User: The target is a tetratricopeptide repeat protein from Aeromonas.

Target sequence: MTYGEYTGDDAAHDMIEKEKFMKQKYQEAVSYEFGIGVDADFLKAIEIYEIAALRGHPQSNLKLGILYFHGHGVTQNINKAIKYFWKAGERGCALSYFTLGWIYDEGVLIPKDDDKAEYCYKKSAEKGNGNAQYNLSQLCLKISEKKAKKSYEKNQ

Starting nanobody sequence: QVQLVESGGGLVQAGGSLRLSCVVSGSSLYFADIGWYRQAPGKQRELVAAINFRGSTNYVDSVKGRFTISKDNAKKTVYLQMNSLKPEDTADYFCNLKDILDPELDVWGQGTQVTVSS

Structure prediction before any mutation:
Amino acid sequence: MTYGEYTGDDAAHDMIEKEKFMKQKYQEAVSYEFGIGVDADFLKAIEIYEIAALRGHPQSNLKLGILYFHGHGVTQNINKAIKYFWKAGERGCALSYFTLGWIYDEGVLIPKDDDKAEYCYKKSAEKGNGNAQYNLSQLCLKISEKKAKKSYEKNQ
Amino acid sequence: QVQLVESGGGLVQAGGSLRLSCVVSGSSLYFADIGWYRQAPGKQRELVAAINFRGSTNYVDSVKGRFTISKDNAKKTVYLQMNSLKPEDTADYFCNLKDILDPELDVWGQGTQVTVSS
């Protein structure tokens, strides 16, 4: 009896159903965020985005990051925004990694962190994000200039 | 509910200067691409100057060397310094905000009138 054996075809089917569920939840949340066919309700939208985000939906994690970063319908919270951007980036969202890179590079509402900025830009650039490619090159130049300046001052 | 409010327009003689301000509420400028546009009577709205989220600027040829766009992220304000004004600069001036983090965010101010007398 082979009933109940989990195969590669079963894994592919389950993955498709999971993606449909997350996309359905994402679209439902968007409807509440913008009042499409329902009255707009930011708190309801966030609640539904969380359902898809908990399951690893990249666009839902990105959206939650944006809402907390700007304080749209919720109190602004940079630490929550960063958490959601990391989750989205780990699931392949190049824009989220670029966003994190810029936050760490500029010190947006947090202290600057060149190491995290470089890491995030690199991850975003690997996915083809042009802003990340440009910013990574500029950050690497700034780091090189700082090292050269320190070496010069030490030898004076 | 992102809002843009322009100010600083008025009547000025040719050769004079004005400084326009665009104050942004409900969003930050850290990811914003902002442009100043103008619309003269009977003409289409045209881009005058832009500043991207990195701070890089771009100008239409007719204002290069006379106008300077700048921003203050902390004050959430974008400026247009207009020097050596000409009668052909007479127009309604508008700011526009686009956010590279949220591409659906595309917001306009209500404008401020600039009149340059000869």
């Amino acid at each position: 009896m082979t009933y109940g054996e989990y195969t590669g075809d079963d894994a592919a089917h389950d993955m498709i159903e999971k993606e449909k569920f997350m996309k359905q939840k994402y679209q439902e949340a968007v409807s509440y965020e913008f009042g499409i066919g329902v009255d707009a309700d930011f708190l309801k939208a966030i609640e539904i985005y969380e359902i898809a985000a908990l399951r690893g939906h990249p666009q839902s994690n990105l959206k939650l990051g944006i809402l907390y970063f700007h304080g749209h319908g919720v109190t602004q919270n940079i630490n929550k925004a960063i958490k959601y951007f990391w989750k989205a980036g780990e699931r392949g969202c190049a824009l989220s990694y670029f966003t994190l890179g810029w936050i760490y590079d500029e010190g947006v509402l947090i202290p600057k962190d060149d190491d995290k900025a470089e890491y995030c830009y690199k991850k975003s650039a690997e996915k083809g994000n042009g802003n990340a490619q440009y910013n990574l090159s500029q950050l690497c130049l700034k780091i090189s200039e700082k090292k050269a300046k320190k070496s010069y001052e030490k030898n004076q | 509910q992102v809002q843009l409010v322009e100010s600083g327009g008025g009547l000025v003689q040719a050769g004079g200067s004005l400084r326009l301000s665009c104050v942004v509420s409900g969003s930050s400028l850290y990811f914003a691409d902002i442009g100043w546009y103008r619309q003269a009577p009977g003409k289409q709205r045209e881009l005058v100057a832009a500043i991207n989220f990195r701070g890089s600027t771009n100008y239409v040829d007719s204002v290069k060397g006379r106008f300077t766009i700048s921003k203050d992220n902390a004050k959430k304000t974008v400026y247009l310094q207009m020097n050596s004004l000409k009668p052909e600069d007479t127009a309604d001036y508008f700011c526009n905000l686009k956010d590279i983090l949220d591409p659906e965010l595309d917001v306009w101010g209500q404008g401020t009138q600039v009149t340059v007398s000869s």

None of these binders has been made or assayed, so all structures and binding outcomes are predictions.

With each chain numbered sequentially, what does the nanobody replacement R54G do?

Model: R54G ranks far worse than the starting design. In the binder's CDR2 loop, R54 hydrogen-bonds to target N131 and N135 and lies against Y134. Glycine has no side chain to do this, which may be why no reliable binding arrangement emerges.

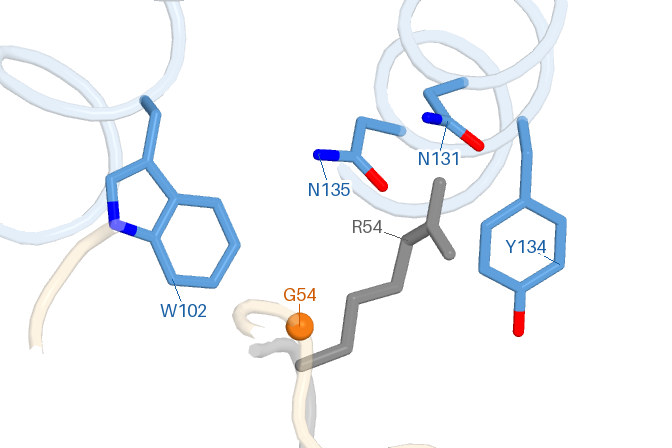
R54G near target W102, N131, Y134 and N135, with the old side chain gray, the new residue orange and the target's residues blue. Dashes in these pictures mark polar contacts in a single prediction; a bond that most other predictions lack is treated as absent in the text.

User: What about R54K?

Model: Predicted affinity falls sharply, and the complex is again uncertain. Lysine keeps the positive charge but lacks arginine's flat, branched tip, so shape and hydrogen bonding seem to matter beyond charge alone.

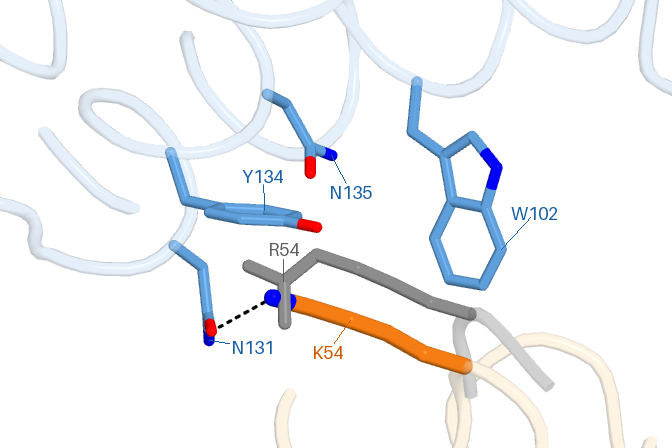
R54K beside target W102, N131, Y134 and N135.

User: And R54K+E104M?

Model: This candidate also scores far below the start. Binder E104, in CDR3, only grazes target F34, and the new complex is too uncertain to place the methionine. Adding it does not rescue R54K.

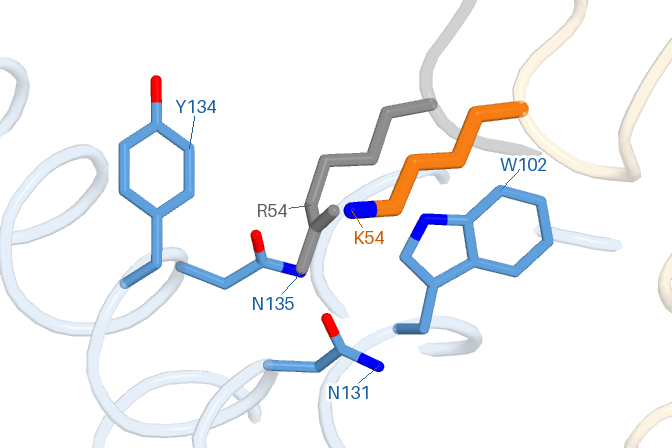
The R54K part of the pair, with target W102, N131, Y134 and N135.

User: How does L105I fare?

Model: L105I ranks better and becomes the incumbent, the design that the next replacements build on. In CDR3, L105 has no consistent target contact, while isoleucine brushes target H70 and H72. Binder S27 loses its hydrogen bond to H70, so the contacts do not readily explain the gain.

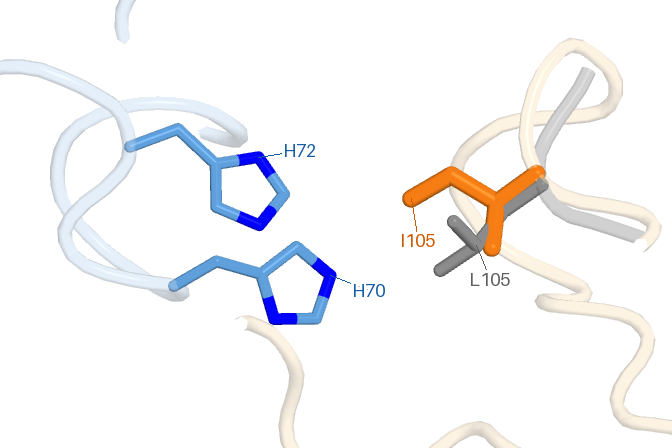
L105I with target H70 and H72.

User: What happens with G26A+Y30R?

Model: The pair makes a much poorer predicted binder than the incumbent. Both positions are in CDR1: the G26 backbone hydrogen-bonds to target H72, while Y30 bonds through its backbone to target W102 and rests on V108. The candidate has no dependable placement, and neither replacement can be blamed separately.

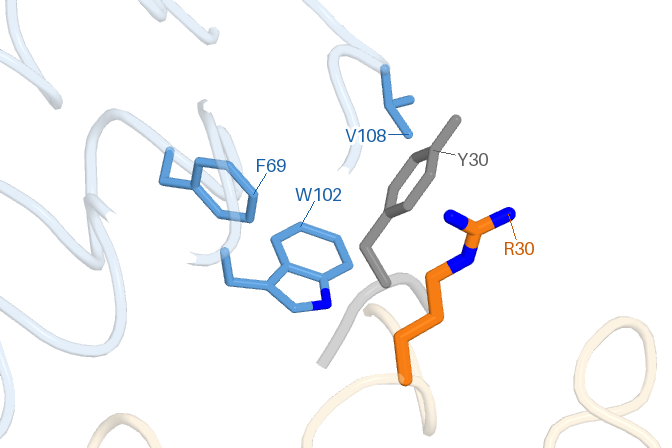
The Y30R part of the pair, with target F69, W102 and V108.

User: What does S27H do?

Model: It ranks far worse. In CDR1, S27 only skims target H70 and H72, whereas histidine presses against both. Binder S28 gains a hydrogen bond to H70, but binder Y30 loses its backbone bond to target W102. The bulkier ring may shift the loop unfavorably despite the closer contact.

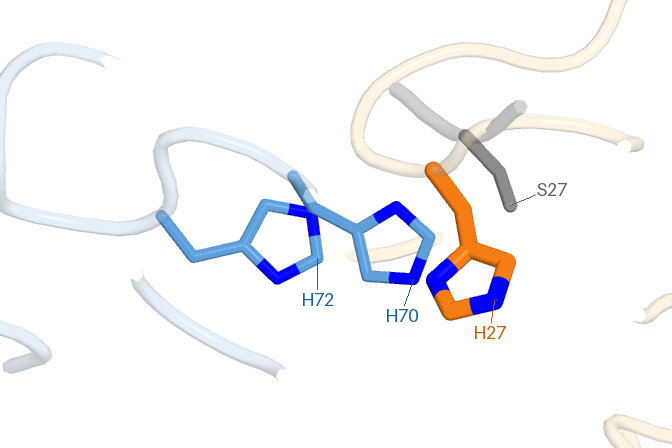
S27H next to target H70 and H72.

User: How about A32M?

Model: Predicted affinity rises, and A32M joins L105I in the incumbent. This CDR1 alanine makes no lasting contact, but methionine reaches target H70. Binder S28 gains a hydrogen bond to H70, binder S27 gains one to target H72, and framework V2 settles against H72.

Meanwhile, binder G26 and Y30 lose their backbone bonds, and binder I100 loosens from target F98. The longer, flexible side chain plausibly supports a fit around the histidines that outweighs those losses.

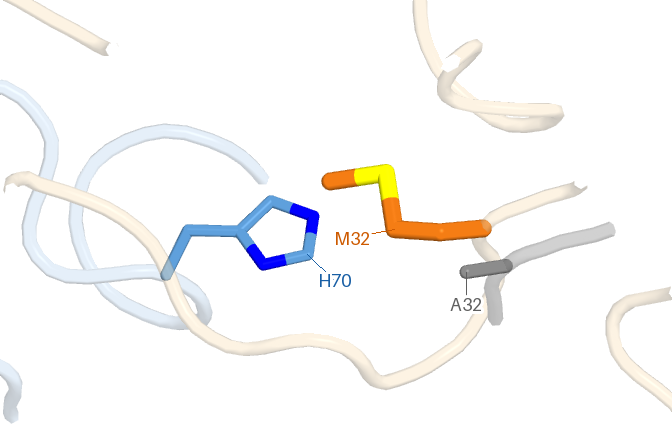
A32M with target H70.

User: What comes of S28F?

Model: S28F scores below the incumbent. The CDR1 serine hydrogen-bonds to target H70; phenylalanine bonds there through its backbone and lies against target F69, H70, Q76 and L109. Binder G26 and S27 gain hydrogen bonds, but in CDR3, D99 loses its bond to H70 and I105 loses contact with target H72. Fitting the ring may cost the neighboring loop more than it gains.

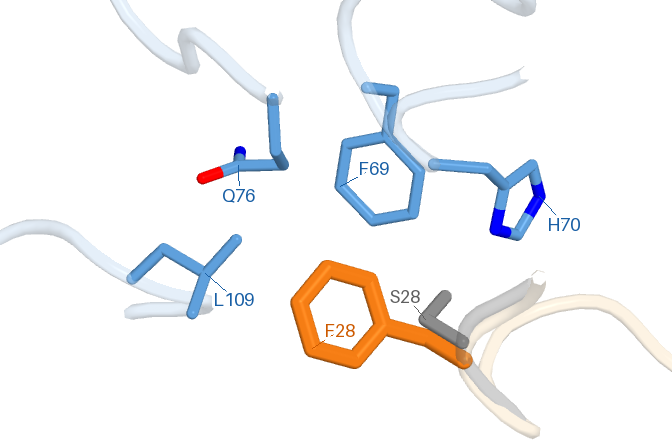
S28F among target F69, H70, Q76 and L109.

User: And F53L+L101I?

Model: Predicted affinity falls steeply. In CDR2, F53 rests against target F98 and W102, whereas leucine only grazes W102 and N131. In CDR3, isoleucine keeps L101's contacts with target I66, L95 and T99 and adds L62. Binder Y30 and F31 gain aromatic contacts, while binder R54 parts from W102. Losing the F53 ring is a plausible cause, but the pair does not isolate it.

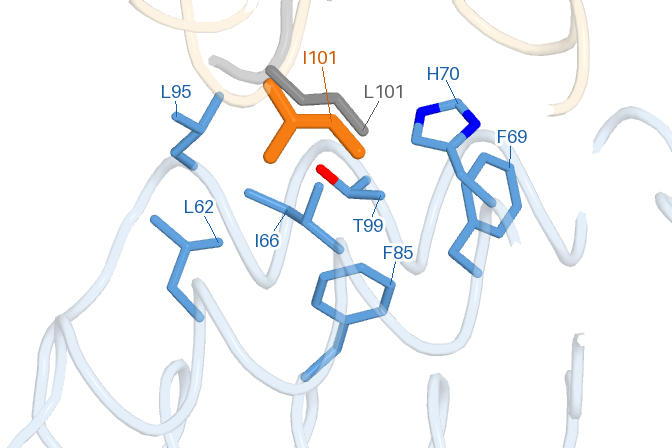
The L101I part of the pair, with target residues including L62, I66, L95 and T99.

User: What about Y30F?

Model: It ranks about level with the incumbent, which keeps Y30. Either ring sits against target F69 and V108, suggesting that the tyrosine hydroxyl adds little at this nonpolar patch.

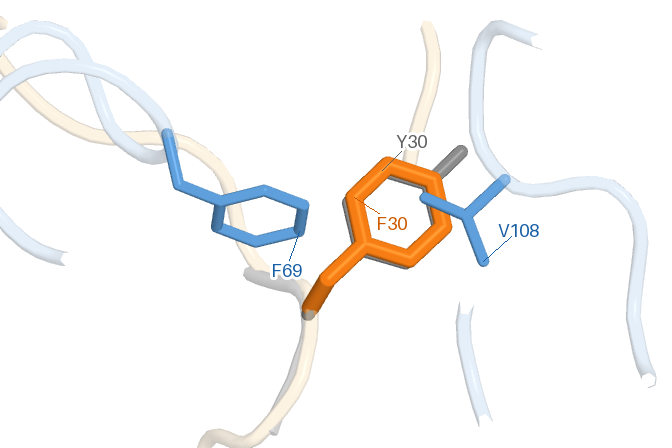
Y30F beside target F69 and V108.

User: How does Y30W+F53L compare?

Model: This candidate is a far poorer predicted binder. Tryptophan keeps Y30's contacts with target F69 and V108 and adds W102, while leucine at binder position 53 retains W102 but loses F98. Binder F31 picks up F98, and binder R54 leaves W102. Both pairs containing F53L fare badly, which casts suspicion on it without clearing its partners.

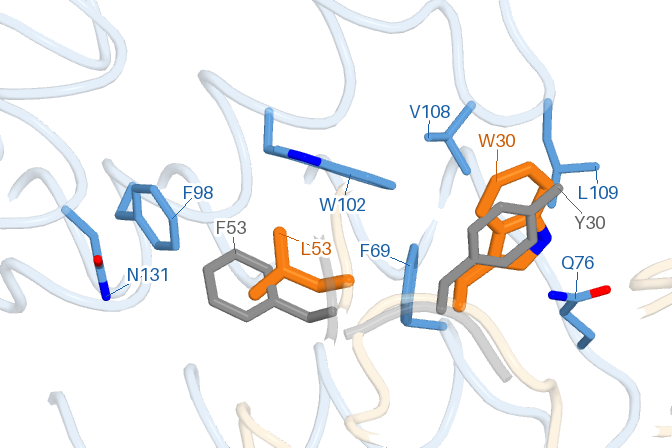
Y30W+F53L with target residues including F69, F98, W102 and V108.

User: What does L101F do?

Model: L101F scores far below the incumbent. Leucine nestles among target I66, L95 and T99, while the phenylalanine candidate cannot be placed with confidence. A rigid ring may be too large for that site, even though it is also hydrophobic.

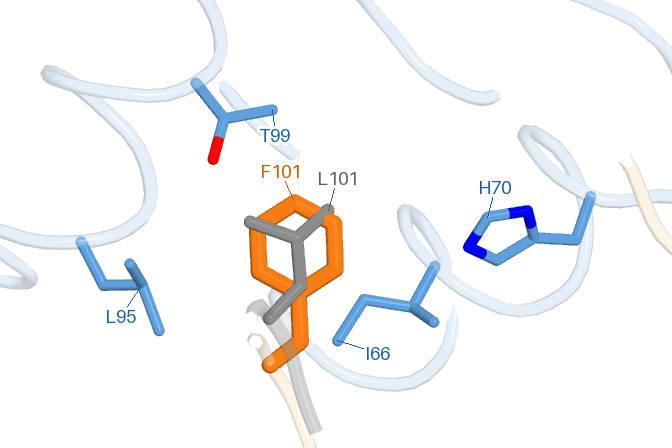
L101F near target I66, H70, L95 and T99.

User: And R54Q?

Model: It ranks far worse. In the incumbent, R54 lies against target W102 and Y134 and hydrogen-bonds to N131 and N135. Glutamine merely brushes N135, though binder L101 gains contact with target F69. Together with glycine and lysine, this suggests that the site favors arginine's combination of reach, flatness and hydrogen-bond donors.

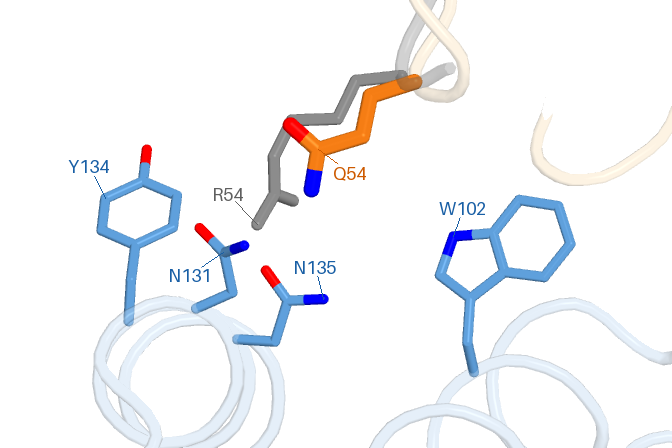
R54Q with target W102, N131, Y134 and N135.

User: What happens with F53T?

Model: Predicted affinity falls a long way. F53 sits against the rings of target F98 and W102, and with threonine no trustworthy complex emerges. A short, polar side chain probably cannot cover that aromatic surface. Here the loss traces to position 53 alone.

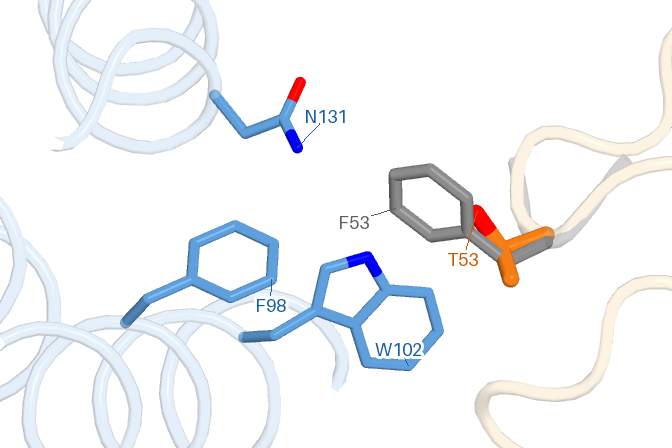
F53T near target F98, W102 and N131.

User: How does E104G fare?

Model: Predicted affinity is essentially unchanged, so the incumbent stays. Binder E104 now leans on target F34; glycine hardly reaches it, while binder F31 gains contact with target F98. The glutamate side chain appears dispensable.

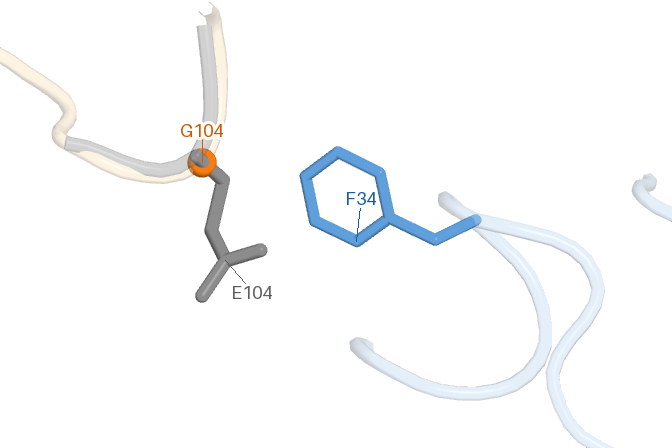
E104G beside target F34.

User: What about I100L?

Model: I100L ranks worse. This CDR3 isoleucine lightly touches target L95 and F98, and leucine keeps only the slight L95 contact. Binder Y30 gains target W102 and L109, and binder F31 gains F98, but binder R54 loses W102. The different branching may shift neighboring side chains, though the contacts give no clear cause.

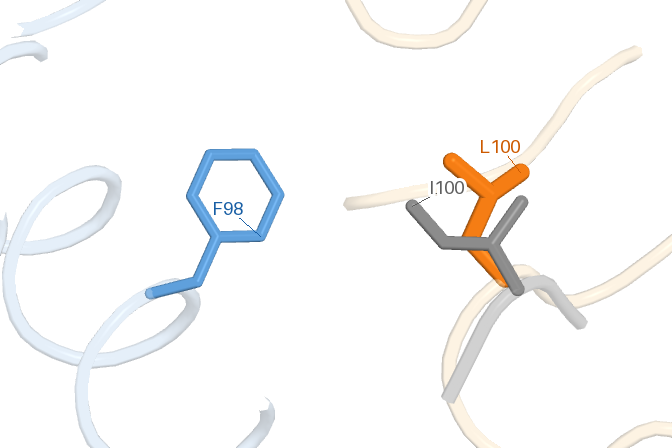
I100L with target F98.

User: What comes of F31L+E104L?

Model: The pair scores above the incumbent and is carried forward. In CDR1, L31 keeps F31's contacts with target F69 and W102 and trades T99 for F98. In CDR3, L104 meets target F34, as glutamate does. Binder Y30 gains target W102 and L109, and binder I100 regains F98, while binder F53 and R54 leave W102 and binder I105 leaves target H72.

A smaller residue at 31 may let the loops settle, and a nonpolar one at 104 may suit the F34 ring, but neither can be credited alone.

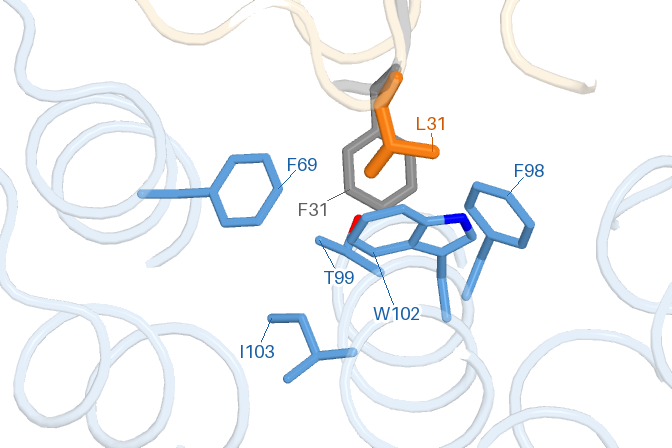
The F31L part of the pair, with target F69, F98, T99, W102 and I103.

User: Which design is best overall, and what does this target want from a binder?

Model: The best carries F31L+A32M+E104L+L105I. It ranks far better than the start, and its interface is modelled with confidence.

Final nanobody sequence: QVQLVESGGGLVQAGGSLRLSCVVSGSSLYLMDIGWYRQAPGKQRELVAAINFRGSTNYVDSVKGRFTISKDNAKKTVYLQMNSLKPEDTADYFCNLKDILDPLIDVWGQGTQVTVSS

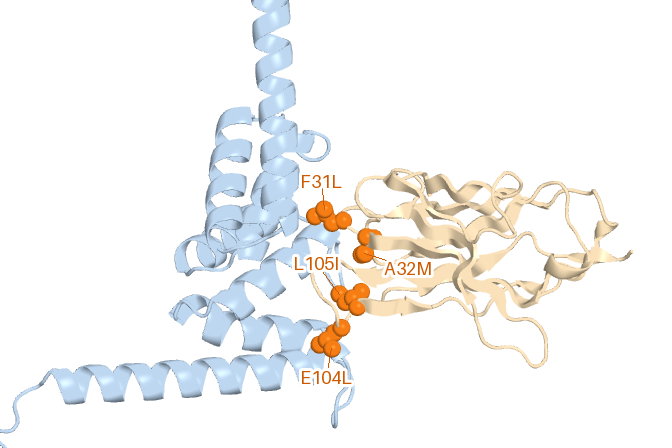
The whole final complex, with the target pale blue, the binder pale orange and the side chains that differ from the start as orange spheres.

The predictions favor keeping binder R54, which hydrogen-bonds to target N131 and N135 and lies against Y134. They also favor phenylalanine at 53, next to target N131 in the final complex, and leucine at 101, among target I66, F69, L95 and T99.

Around these anchors, they favor well-fitted hydrophobic side chains: tyrosine or phenylalanine at 30 against target F69 and V108, methionine at 32 against H70, isoleucine at 100 against F98 and isoleucine at 105, which ends up against F34. Leucines at 31 and 104 are favored as a pair. Small serines at binder 27 and 28 supply hydrogen bonds to target H72 and H70, respectively. Binder D99 also bonds to H70, and binder D102 forms a salt bridge with target K63 while lying near the like-charged E33, though no candidate probes either aspartate.

The predictions argue against glycine, lysine or glutamine at 54, threonine and possibly leucine at 53, leucine at 100, and rings at 27, 28 or 101. Extra contact alone is no guarantee of higher predicted affinity, so each replacement is best judged along with what its neighbors gain and lose.